# Design review: a minibinder for a secretion system C-terminal sorting domain-containing protein

The target is a secretion system C-terminal sorting domain-containing protein from the Bacteroidota/Chlorobiota group.

Target sequence: MISSKHRNNQPEIPEKFSLKQNYPNPFNPITLIQFDIPKSGMVKLYIFDVTGRMIDVLVNEELSVGTYEYSFNAGELPSGVYFYKLESDGQKITKKMVLNK

Starting binder sequence: SNMSPKEQAEEVERRIREIIAKSKNPEEKRRLREVLELIAEKKYRAALEDFLWIMLDFDNPDLMEPYRETLQEFYKLAEEQEEEERRQ

Here is the predicted structure of the unmutated complex.
């Protein structure tokens, strides 16, 4: 159920830690999650369901400074609201996404 | 259990106010007060989603147990409203 593609598209250094809204949203069953890492270090990207249960870990690795794009494939998950949470360097951002099968 | 929907909502509201009182983060408090507004409007699914979003976003280590306990009751409230709507 984990589906991701690591990509660093930019030679430019992002100025701040950021997490973009997934696209498409709503999605079925694949969506893209983009984020910026302004300081190299351990990066974690988690997926949670509406009960607060962690259902996937899309990213759990050391990443260099850059902009990244990962795909999330919801596969057989039921339609509904899900959350994705990005953590790095003591910073965290959570966003909401809608799976609409 | 045997609580009415109104009593269930009041219990969830009480628990959220306790979290607000214990939080030292003004933004966490502000967003939780918005959840209370949604509950007052009987928008329980939307309120639950925002409550969970706040829990995950702030990840307040001092409040995780109160958050988890409240989430359980909140989920019941939202589920029961949706079940009642399906019967009608």
């Amino acid at each position: 159920m984990i589906s991701s593609k690591h990509r660093n598209n930019q030679p430019e250094i992002p100025e701040k830690f950021s997490l973009k809204q997934n696209y498409p949203n709503p999605f079925n069953p694949i969506t893209l999650i983009q984020f910026d890492i302004p300081k190299s270090g351990m990066v974690k990207l988690y997926i949670f369901d509406v009960t607060g249960r962690m259902i996937d870990v899309l990213v759990n690795e050391e990443l260099s400074v850059g902009t990244y794009e990962y795909s999330f494939n919801a596969g057989e998950l039921p339609s509904g609201v899900y959350f994705y949470k990005l953590e790095s360097d003591g910073q965290k951002i959570t966003k909401k996404m809608v799976l609409n099968k | 259990s045997n609580m009415s929907p109104k009593e269930q909502a009041e219990e969830v509201e009480r628990r959220i106010r306790e979290i607000i009182a214990k939080s030292k983060n003004p933004e966490e408090k502000r967003r939780l007060r918005e959840v209370l507004e949604l509950i007052a409007e009987k928008k329980y699914r939307a309120a639950l989603e925002d409550f969970l979003w706040i829990m995950l976003d702030f990840d307040n280590p001092d409040l995780m147990e109160p958050y988890r306990e409240t989430l359980q009751e909140f989920y019941k409230l939202a589920e029961e409203q949706e079940e009642e709507e399906r019967r009608q």

All structures and binding outcomes described here are computational predictions, not measurements.

## 1. Glu49→Val + Asp57→Leu

In the prediction, Glu49→Val + Asp57→Leu appears highly detrimental to binding. Both positions lie on binder helix 3. Glu49 rests against target Val81 and forms a salt bridge with target Lys96, while Asp57 contacts target Thr94 and hydrogen-bonds to its backbone. The variant cannot be placed reliably on the target. Hydrocarbon side chains can make neither polar interaction, which may explain the loss, though the two mutations' effects cannot be separated. The starting sequence remains the working design.

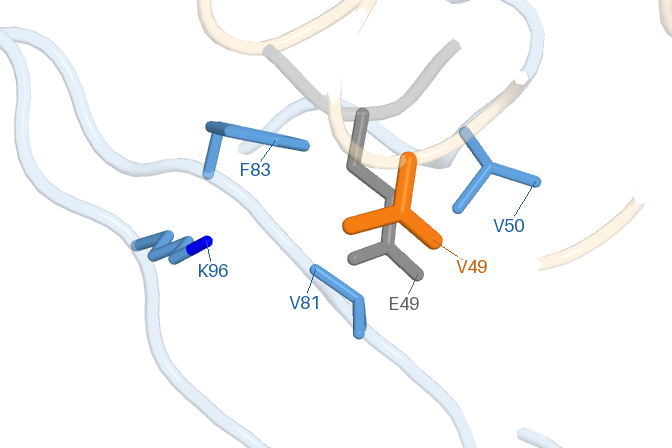
Glu49→Val, with the old side chain in gray, the new one in orange, and target Val50, Val81, Phe83 and Lys96 in blue. Only one of the repeated predictions is pictured each time, with dashes for its possible hydrogen bonds; the description keeps to bonds found in a majority of the models.

## 2. Leu56→Met + Asp57→Ser

For Leu56→Met + Asp57→Ser, the predicted call is reduced binding. On helix 3, Met56 keeps leucine's contacts with target Phe48, Phe83 and Thr94, along with the backbone hydrogen bond to target Lys85. Ser57 loses aspartate's hydrogen bond and only grazes target Thr94, and binder Trp53 loses contact with target Lys96. These losses could account for the result, but methionine's greater flexibility may also contribute. Neither mutation is kept.

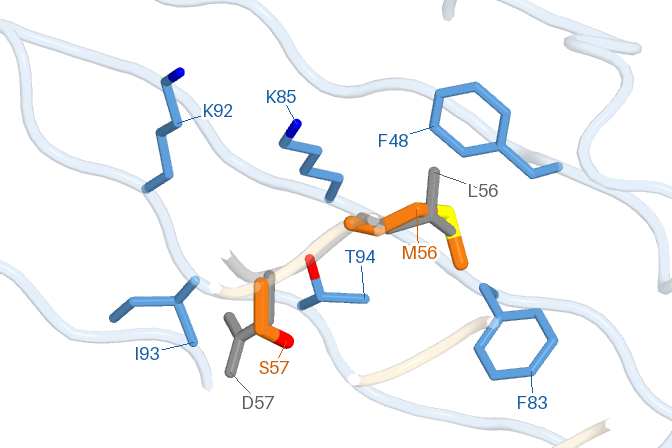
Leu56→Met + Asp57→Ser beside target Phe48, Phe83, Lys85 and Thr94.

## 3. Gln72→Glu

Versus the working design, Gln72→Glu is predicted to bind about equally well. This helix 4 position makes no lasting contact with the target as either residue, so the added negative charge probably has nothing to act on across the interface. Gln72 stays.

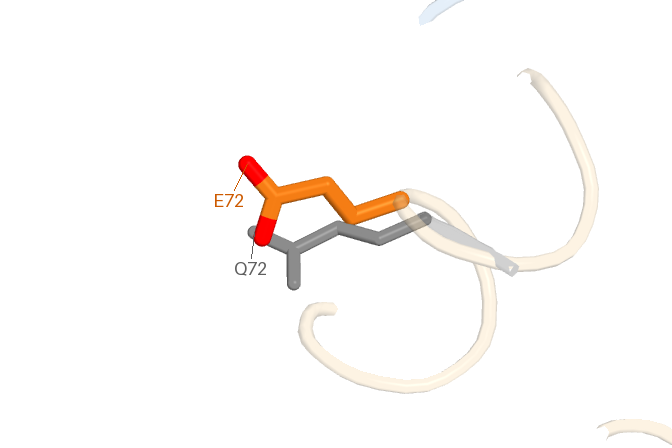
Gln72→Glu, with no target residue near enough to be drawn.

## 4. Leu56→Ala + Asp59→Glu

Leu56→Ala + Asp59→Glu appears very damaging to modelled binding. Binder Leu56 normally lies against target Phe48, Phe83 and Thr94. Asp59, in the loop after helix 3, forms salt bridges with target Lys85 and Lys92, close to the like charge of target Glu87. No dependable complex emerges for the variant. Alanine removes much of the hydrophobic surface and glutamate holds the charge farther out, so either could be responsible. The pair is dropped.

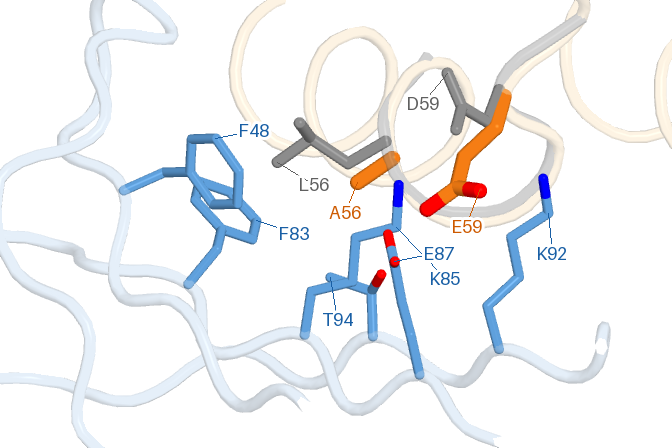
Leu56→Ala + Asp59→Glu laid onto the working design's pose, with target Phe48, Phe83, Lys85, Glu87 and Lys92.

## 5. Asp50→Asn

The predicted call on Asp50→Asn is essentially no change in binding. Asp50, on helix 3, only brushes target Lys96, and Asn50 has no persistent target contact. An acid near a lysine can look important, but this marginal pairing seems to contribute little. The working design keeps Asp50.

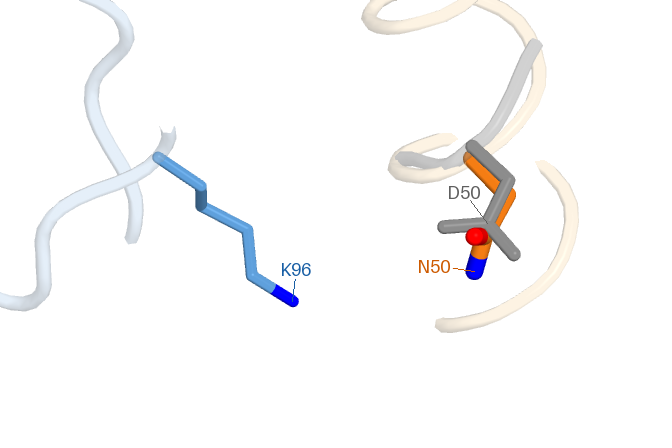
Asp50→Asn near target Lys96.

## 6. Leu56→Arg + Asp57→Gln

Compared with the working design, Leu56→Arg + Asp57→Gln is expected to bind worse. The binder docks differently: Arg56 meets target Tyr23 and Leu32 and forms a salt bridge with target Glu69, while Gln57 finds no steady partner. Their former contacts with target Phe48, Phe83, Lys85 and Thr94 are gone. A charged side chain plausibly suits the original aromatic patch poorly, although arginine is not tested alone. Neither mutation carries forward.

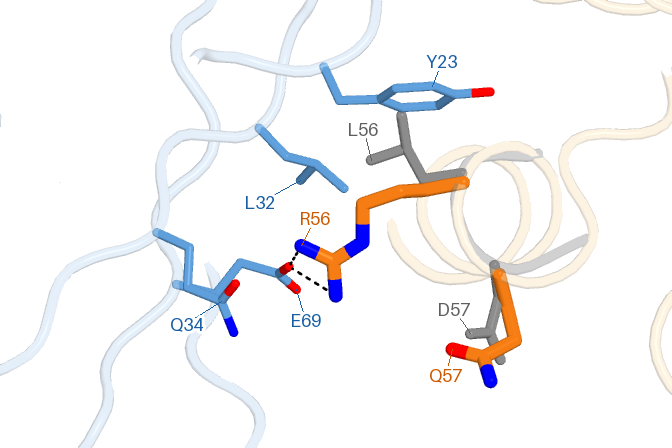
Leu56→Arg + Asp57→Gln, with the old binder laid onto the new pose beside target Tyr23, Leu32, Gln34 and Glu69.

## 7. Leu56→Ala

Leu56→Ala alone appears strongly detrimental to predicted binding. The model no longer settles on a bound position. Alanine's methyl group is probably too short to cover target Phe48 and Phe83 as leucine does. This mutation is enough to produce a loss like that of variant 4, which leaves the effect of Asp59→Glu unknown. Leu56 stays.

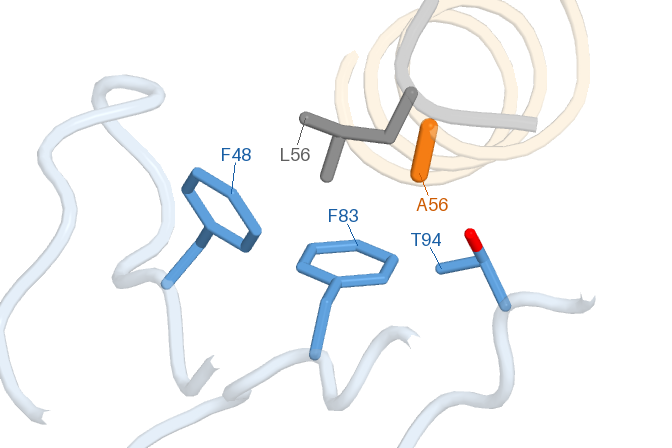
Leu56→Ala superimposed on the working design's pose, with target Phe48, Phe83 and Thr94.

## 8. Glu49→Phe + Tyr75→Thr

For Glu49→Phe + Tyr75→Thr, the prediction is sharply reduced binding. Binder Glu49 contacts target Val81 and Lys96, and Tyr75, on helix 4, leans on target Thr51. The variant has no well-defined placement. Phenylalanine cannot form the salt bridge to the lysine, and threonine may be too short to reach the target loop, but neither mutation can be singled out. Both are discarded.

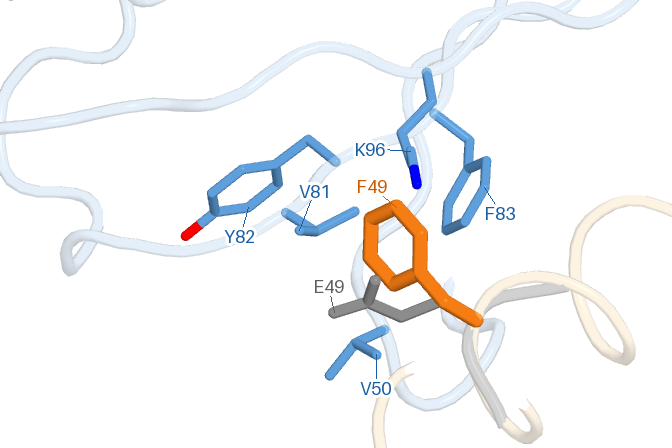
Glu49→Phe laid onto the working design's pose, with target Val50, Val81, Phe83 and Lys96.

## 9. Leu48→Arg

Against the working design, Leu48→Arg is computed to bind far worse. Leu48, on helix 3, only skims target Val50, yet with arginine there the complex becomes uncertain. So light a contact does not explain so large a loss. Arginine may bring charge into a hydrophobic edge of the interface, or disturb the binder's own packing. Leu48 is retained.

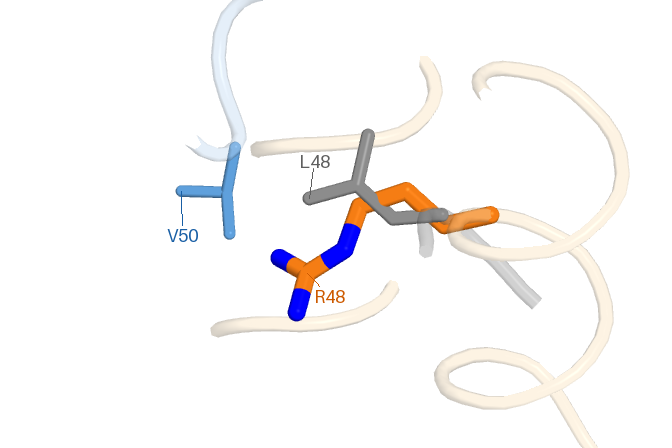
Leu48→Arg next to target Val50.

## 10. Arg45→Ile

Arg45→Ile appears unfavorable for binding in the model. Arg45, also on helix 3, makes glancing contact with target Val50, and Ile45 makes none that persists. The contacts say little about why this matters, though a β-branched residue is generally less suited to a helix than arginine. The mutation is not kept.

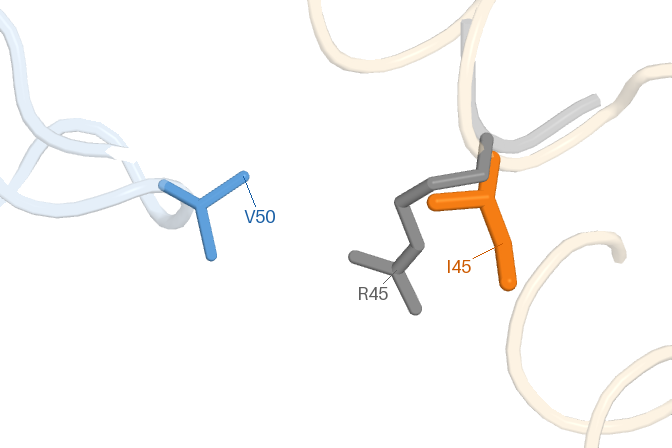
Arg45→Ile near target Val50.

## 11. Asp59→Trp

The computed call on Asp59→Trp is a large drop in binding. Binder Asp59 pairs with target Lys85 and Lys92 and also rests against the latter. With tryptophan, no convincing bound arrangement is found. The lysines probably favor a compact acid over a bulky neutral ring, even with target Glu87 nearby. Asp59 stays.

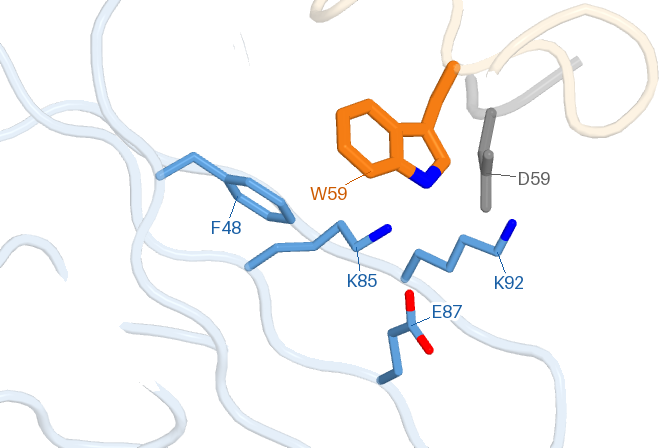
Asp59→Trp among target Phe48, Lys85, Glu87 and Lys92.

## 12. Leu52→Ala

Versus the working design, Leu52→Ala is predicted to bind better. Leu52, on helix 3, contacts target Val50, Gly52 and Phe83, and alanine keeps the contacts with Val50 and Phe83. Elsewhere, binder Tyr75 gains contact with target Val50, while binder Leu56 loses contact with target Thr94. The smaller side chain may let the helices settle more comfortably against the target loop. Leu52→Ala enters the working design.

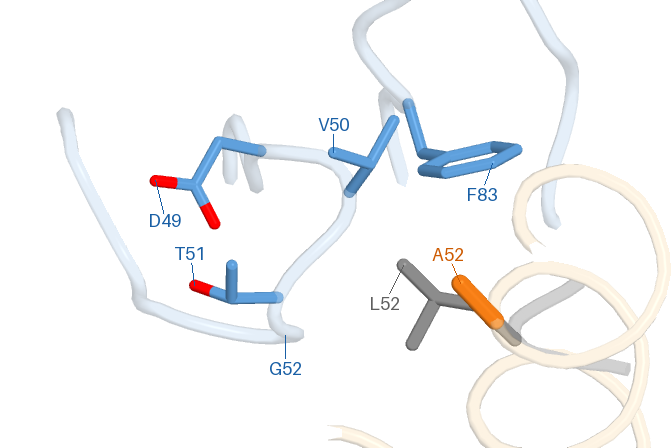
Leu52→Ala facing target Val50, Thr51, Gly52 and Phe83.

## 13. Leu71→Asp

Leu71→Asp appears severely detrimental to computed binding. Leu71, on helix 4, sits against target Thr51, and the aspartate variant yields no trustworthy docking. Aspartate is shorter, costly to withdraw from water and less favorable in a helix, any of which could undermine this side of the interface. Leu71 is retained.

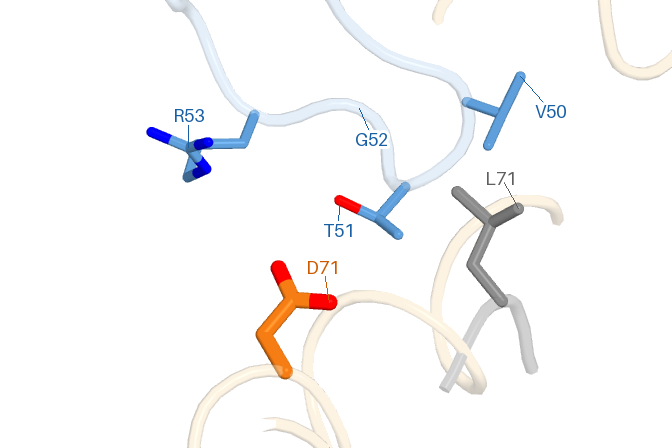
Leu71→Asp overlaid on the working design's pose, with target Val50, Thr51, Gly52 and Arg53.

## 14. Glu85→Arg

For Glu85→Arg, the predicted call is little or no effect on binding. The position lies near the end of binder helix 4, where neither side chain steadily touches the target. That probably explains why even a charge reversal is tolerated. The working design keeps Glu85.

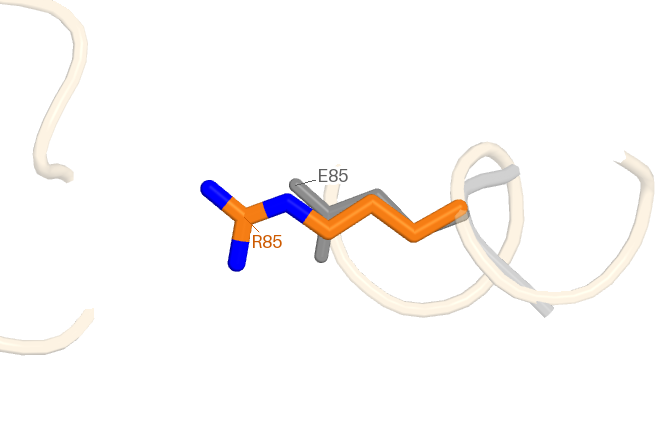
Glu85→Arg, with no target residue within drawing range.

## 15. Met55→Ser

Relative to the working design, Met55→Ser is expected to bind much worse. Met55, on helix 3, just reaches target Gly52, and with serine the binder's position on the target is unresolved. That faint contact alone does not account for the result. A large nonpolar side chain may be needed to fill the space beside the target loop or to support the binder's helices. The mutation is dropped.

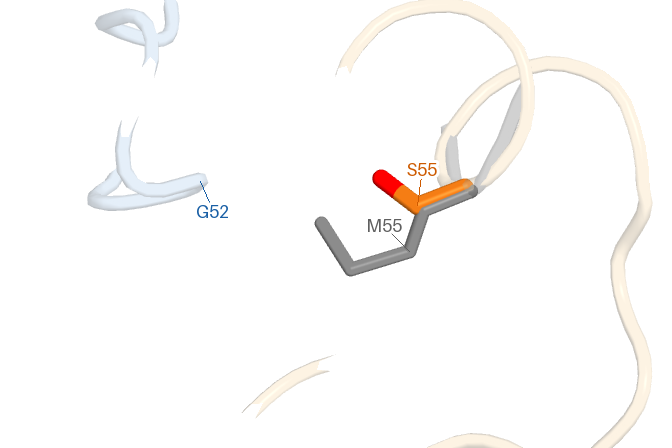
Met55→Ser laid onto the working design's pose, beside target Gly52.

## 16. Met55→Phe

Met55→Phe appears beneficial to predicted binding. Where methionine only grazes target Gly52, phenylalanine lies against it. Glycine leaves its backbone exposed, and a broad, rigid ring plausibly covers that surface well. Together with the serine result, this suggests that binder position 55 rewards hydrophobic bulk. Met55→Phe joins Leu52→Ala in the working design.

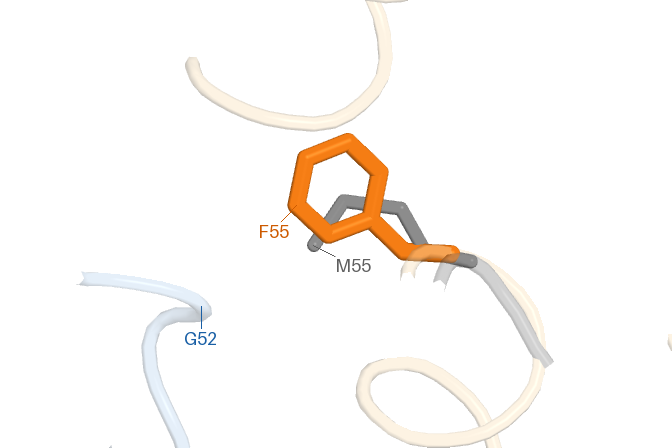
Met55→Phe beside target Gly52.

## 17. Pro5→Leu + Trp53→Phe

The predicted call on Pro5→Leu + Trp53→Phe is enhanced binding. Position 5, on binder helix 1, has no regular target contact before or after. On helix 3, Trp53 contacts target Phe83, Thr94 and Lys96 and hydrogen-bonds to the Thr94 backbone. Phe53 keeps only the packing against target Phe83 and Thr94, so that hydrogen bond seems dispensable here. The smaller ring may fit the strands better, or leucine may stabilize helix 1, and the gain cannot be assigned to either. Both mutations carry forward.

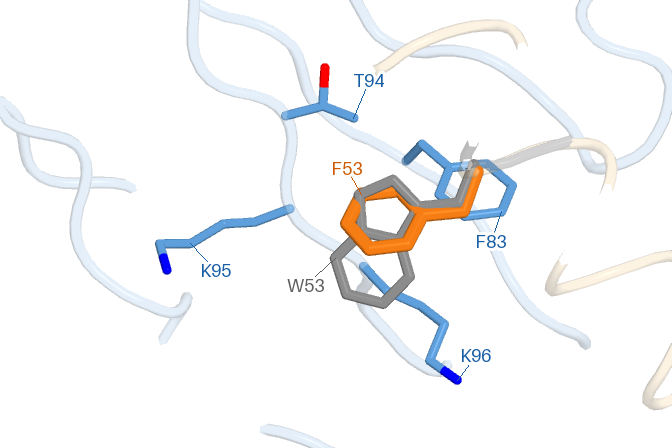
Trp53→Phe with target Phe83, Thr94, Lys95 and Lys96.

## 18. Leu56→Phe

Versus the working design, Leu56→Phe is modelled as binding far worse. Phe56 keeps the contacts with target Phe48 and Phe83 and the backbone hydrogen bond to target Lys85, and it also reaches target Gly52. Binder Phe55 loses its contact with that glycine, while binder Phe53 gains one with target Lys95. The new ring may crowd Phe55 out of place, though the contacts only partly explain so large a loss. Leu56 stays.

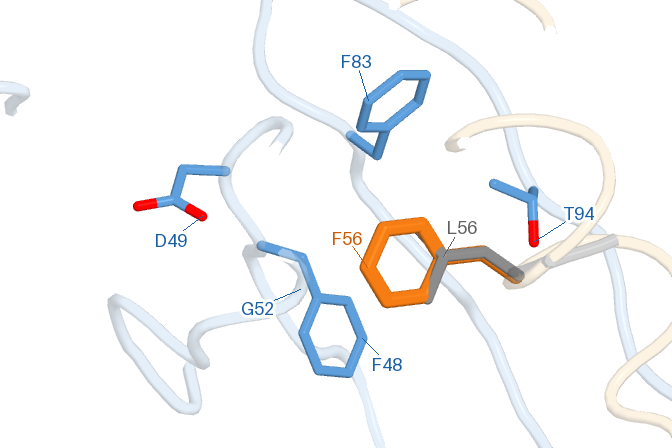
Leu56→Phe among target Phe48, Gly52, Phe83 and Thr94.

## The final design

The best design carries Pro5→Leu + Leu52→Ala + Trp53→Phe + Met55→Phe. It is predicted to bind far better than the starting design, and its interface is modelled with confidence.

Final binder sequence: SNMSLKEQAEEVERRIREIIAKSKNPEEKRRLREVLELIAEKKYRAALEDFAFIFLDFDNPDLMEPYRETLQEFYKLAEEQEEEERRQ

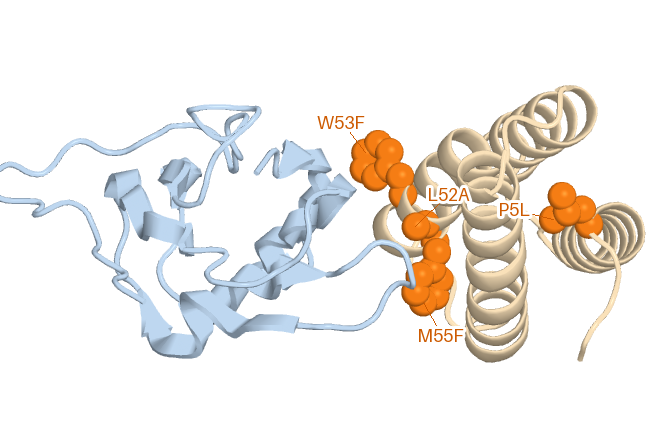
The whole final complex, with the target in pale blue, the binder in pale orange and the side chains that differ from the start as orange spheres.

## What this target wants from a binder

The predictions favor a closely fitted, mostly hydrophobic face on binder helix 3, covering target strand residues Phe48, Val81, Phe83 and Thr94 and the target loop from Val50 to Gly52. The preferred size varies by position. Binder position 52 does better with alanine than leucine against target Val50 and Phe83, whereas position 55 does best with phenylalanine over target Gly52. Position 56 favors leucine against target Phe48 and Phe83, with both alanine and phenylalanine far worse. Position 53 accommodates either aromatic residue tried, and phenylalanine's advantage is seen only alongside Pro5→Leu.

Around this core, the predictions favor keeping binder Leu48, Leu71 and Tyr75 against target Val50 and Thr51, and binder Asp59 paired with target Lys85 and Lys92. Arginine is preferred to isoleucine at binder position 45. Binder Glu49, Asp57 and Tyr75 are changed only in pairs, so their individual importance is uncertain. In the final model, Glu49 rests on target Val81 without its original salt bridge, and Asp57 is no longer among the interface contacts.

The computed outcomes argue against arginine at binder position 48, aspartate at 71, a small polar residue at 55, shrinking or enlarging Leu56, and a bulky neutral residue at 59. The charge changes tried at binder positions 50, 72 and 85, at or beyond the rim of the interface, offer no predicted gain.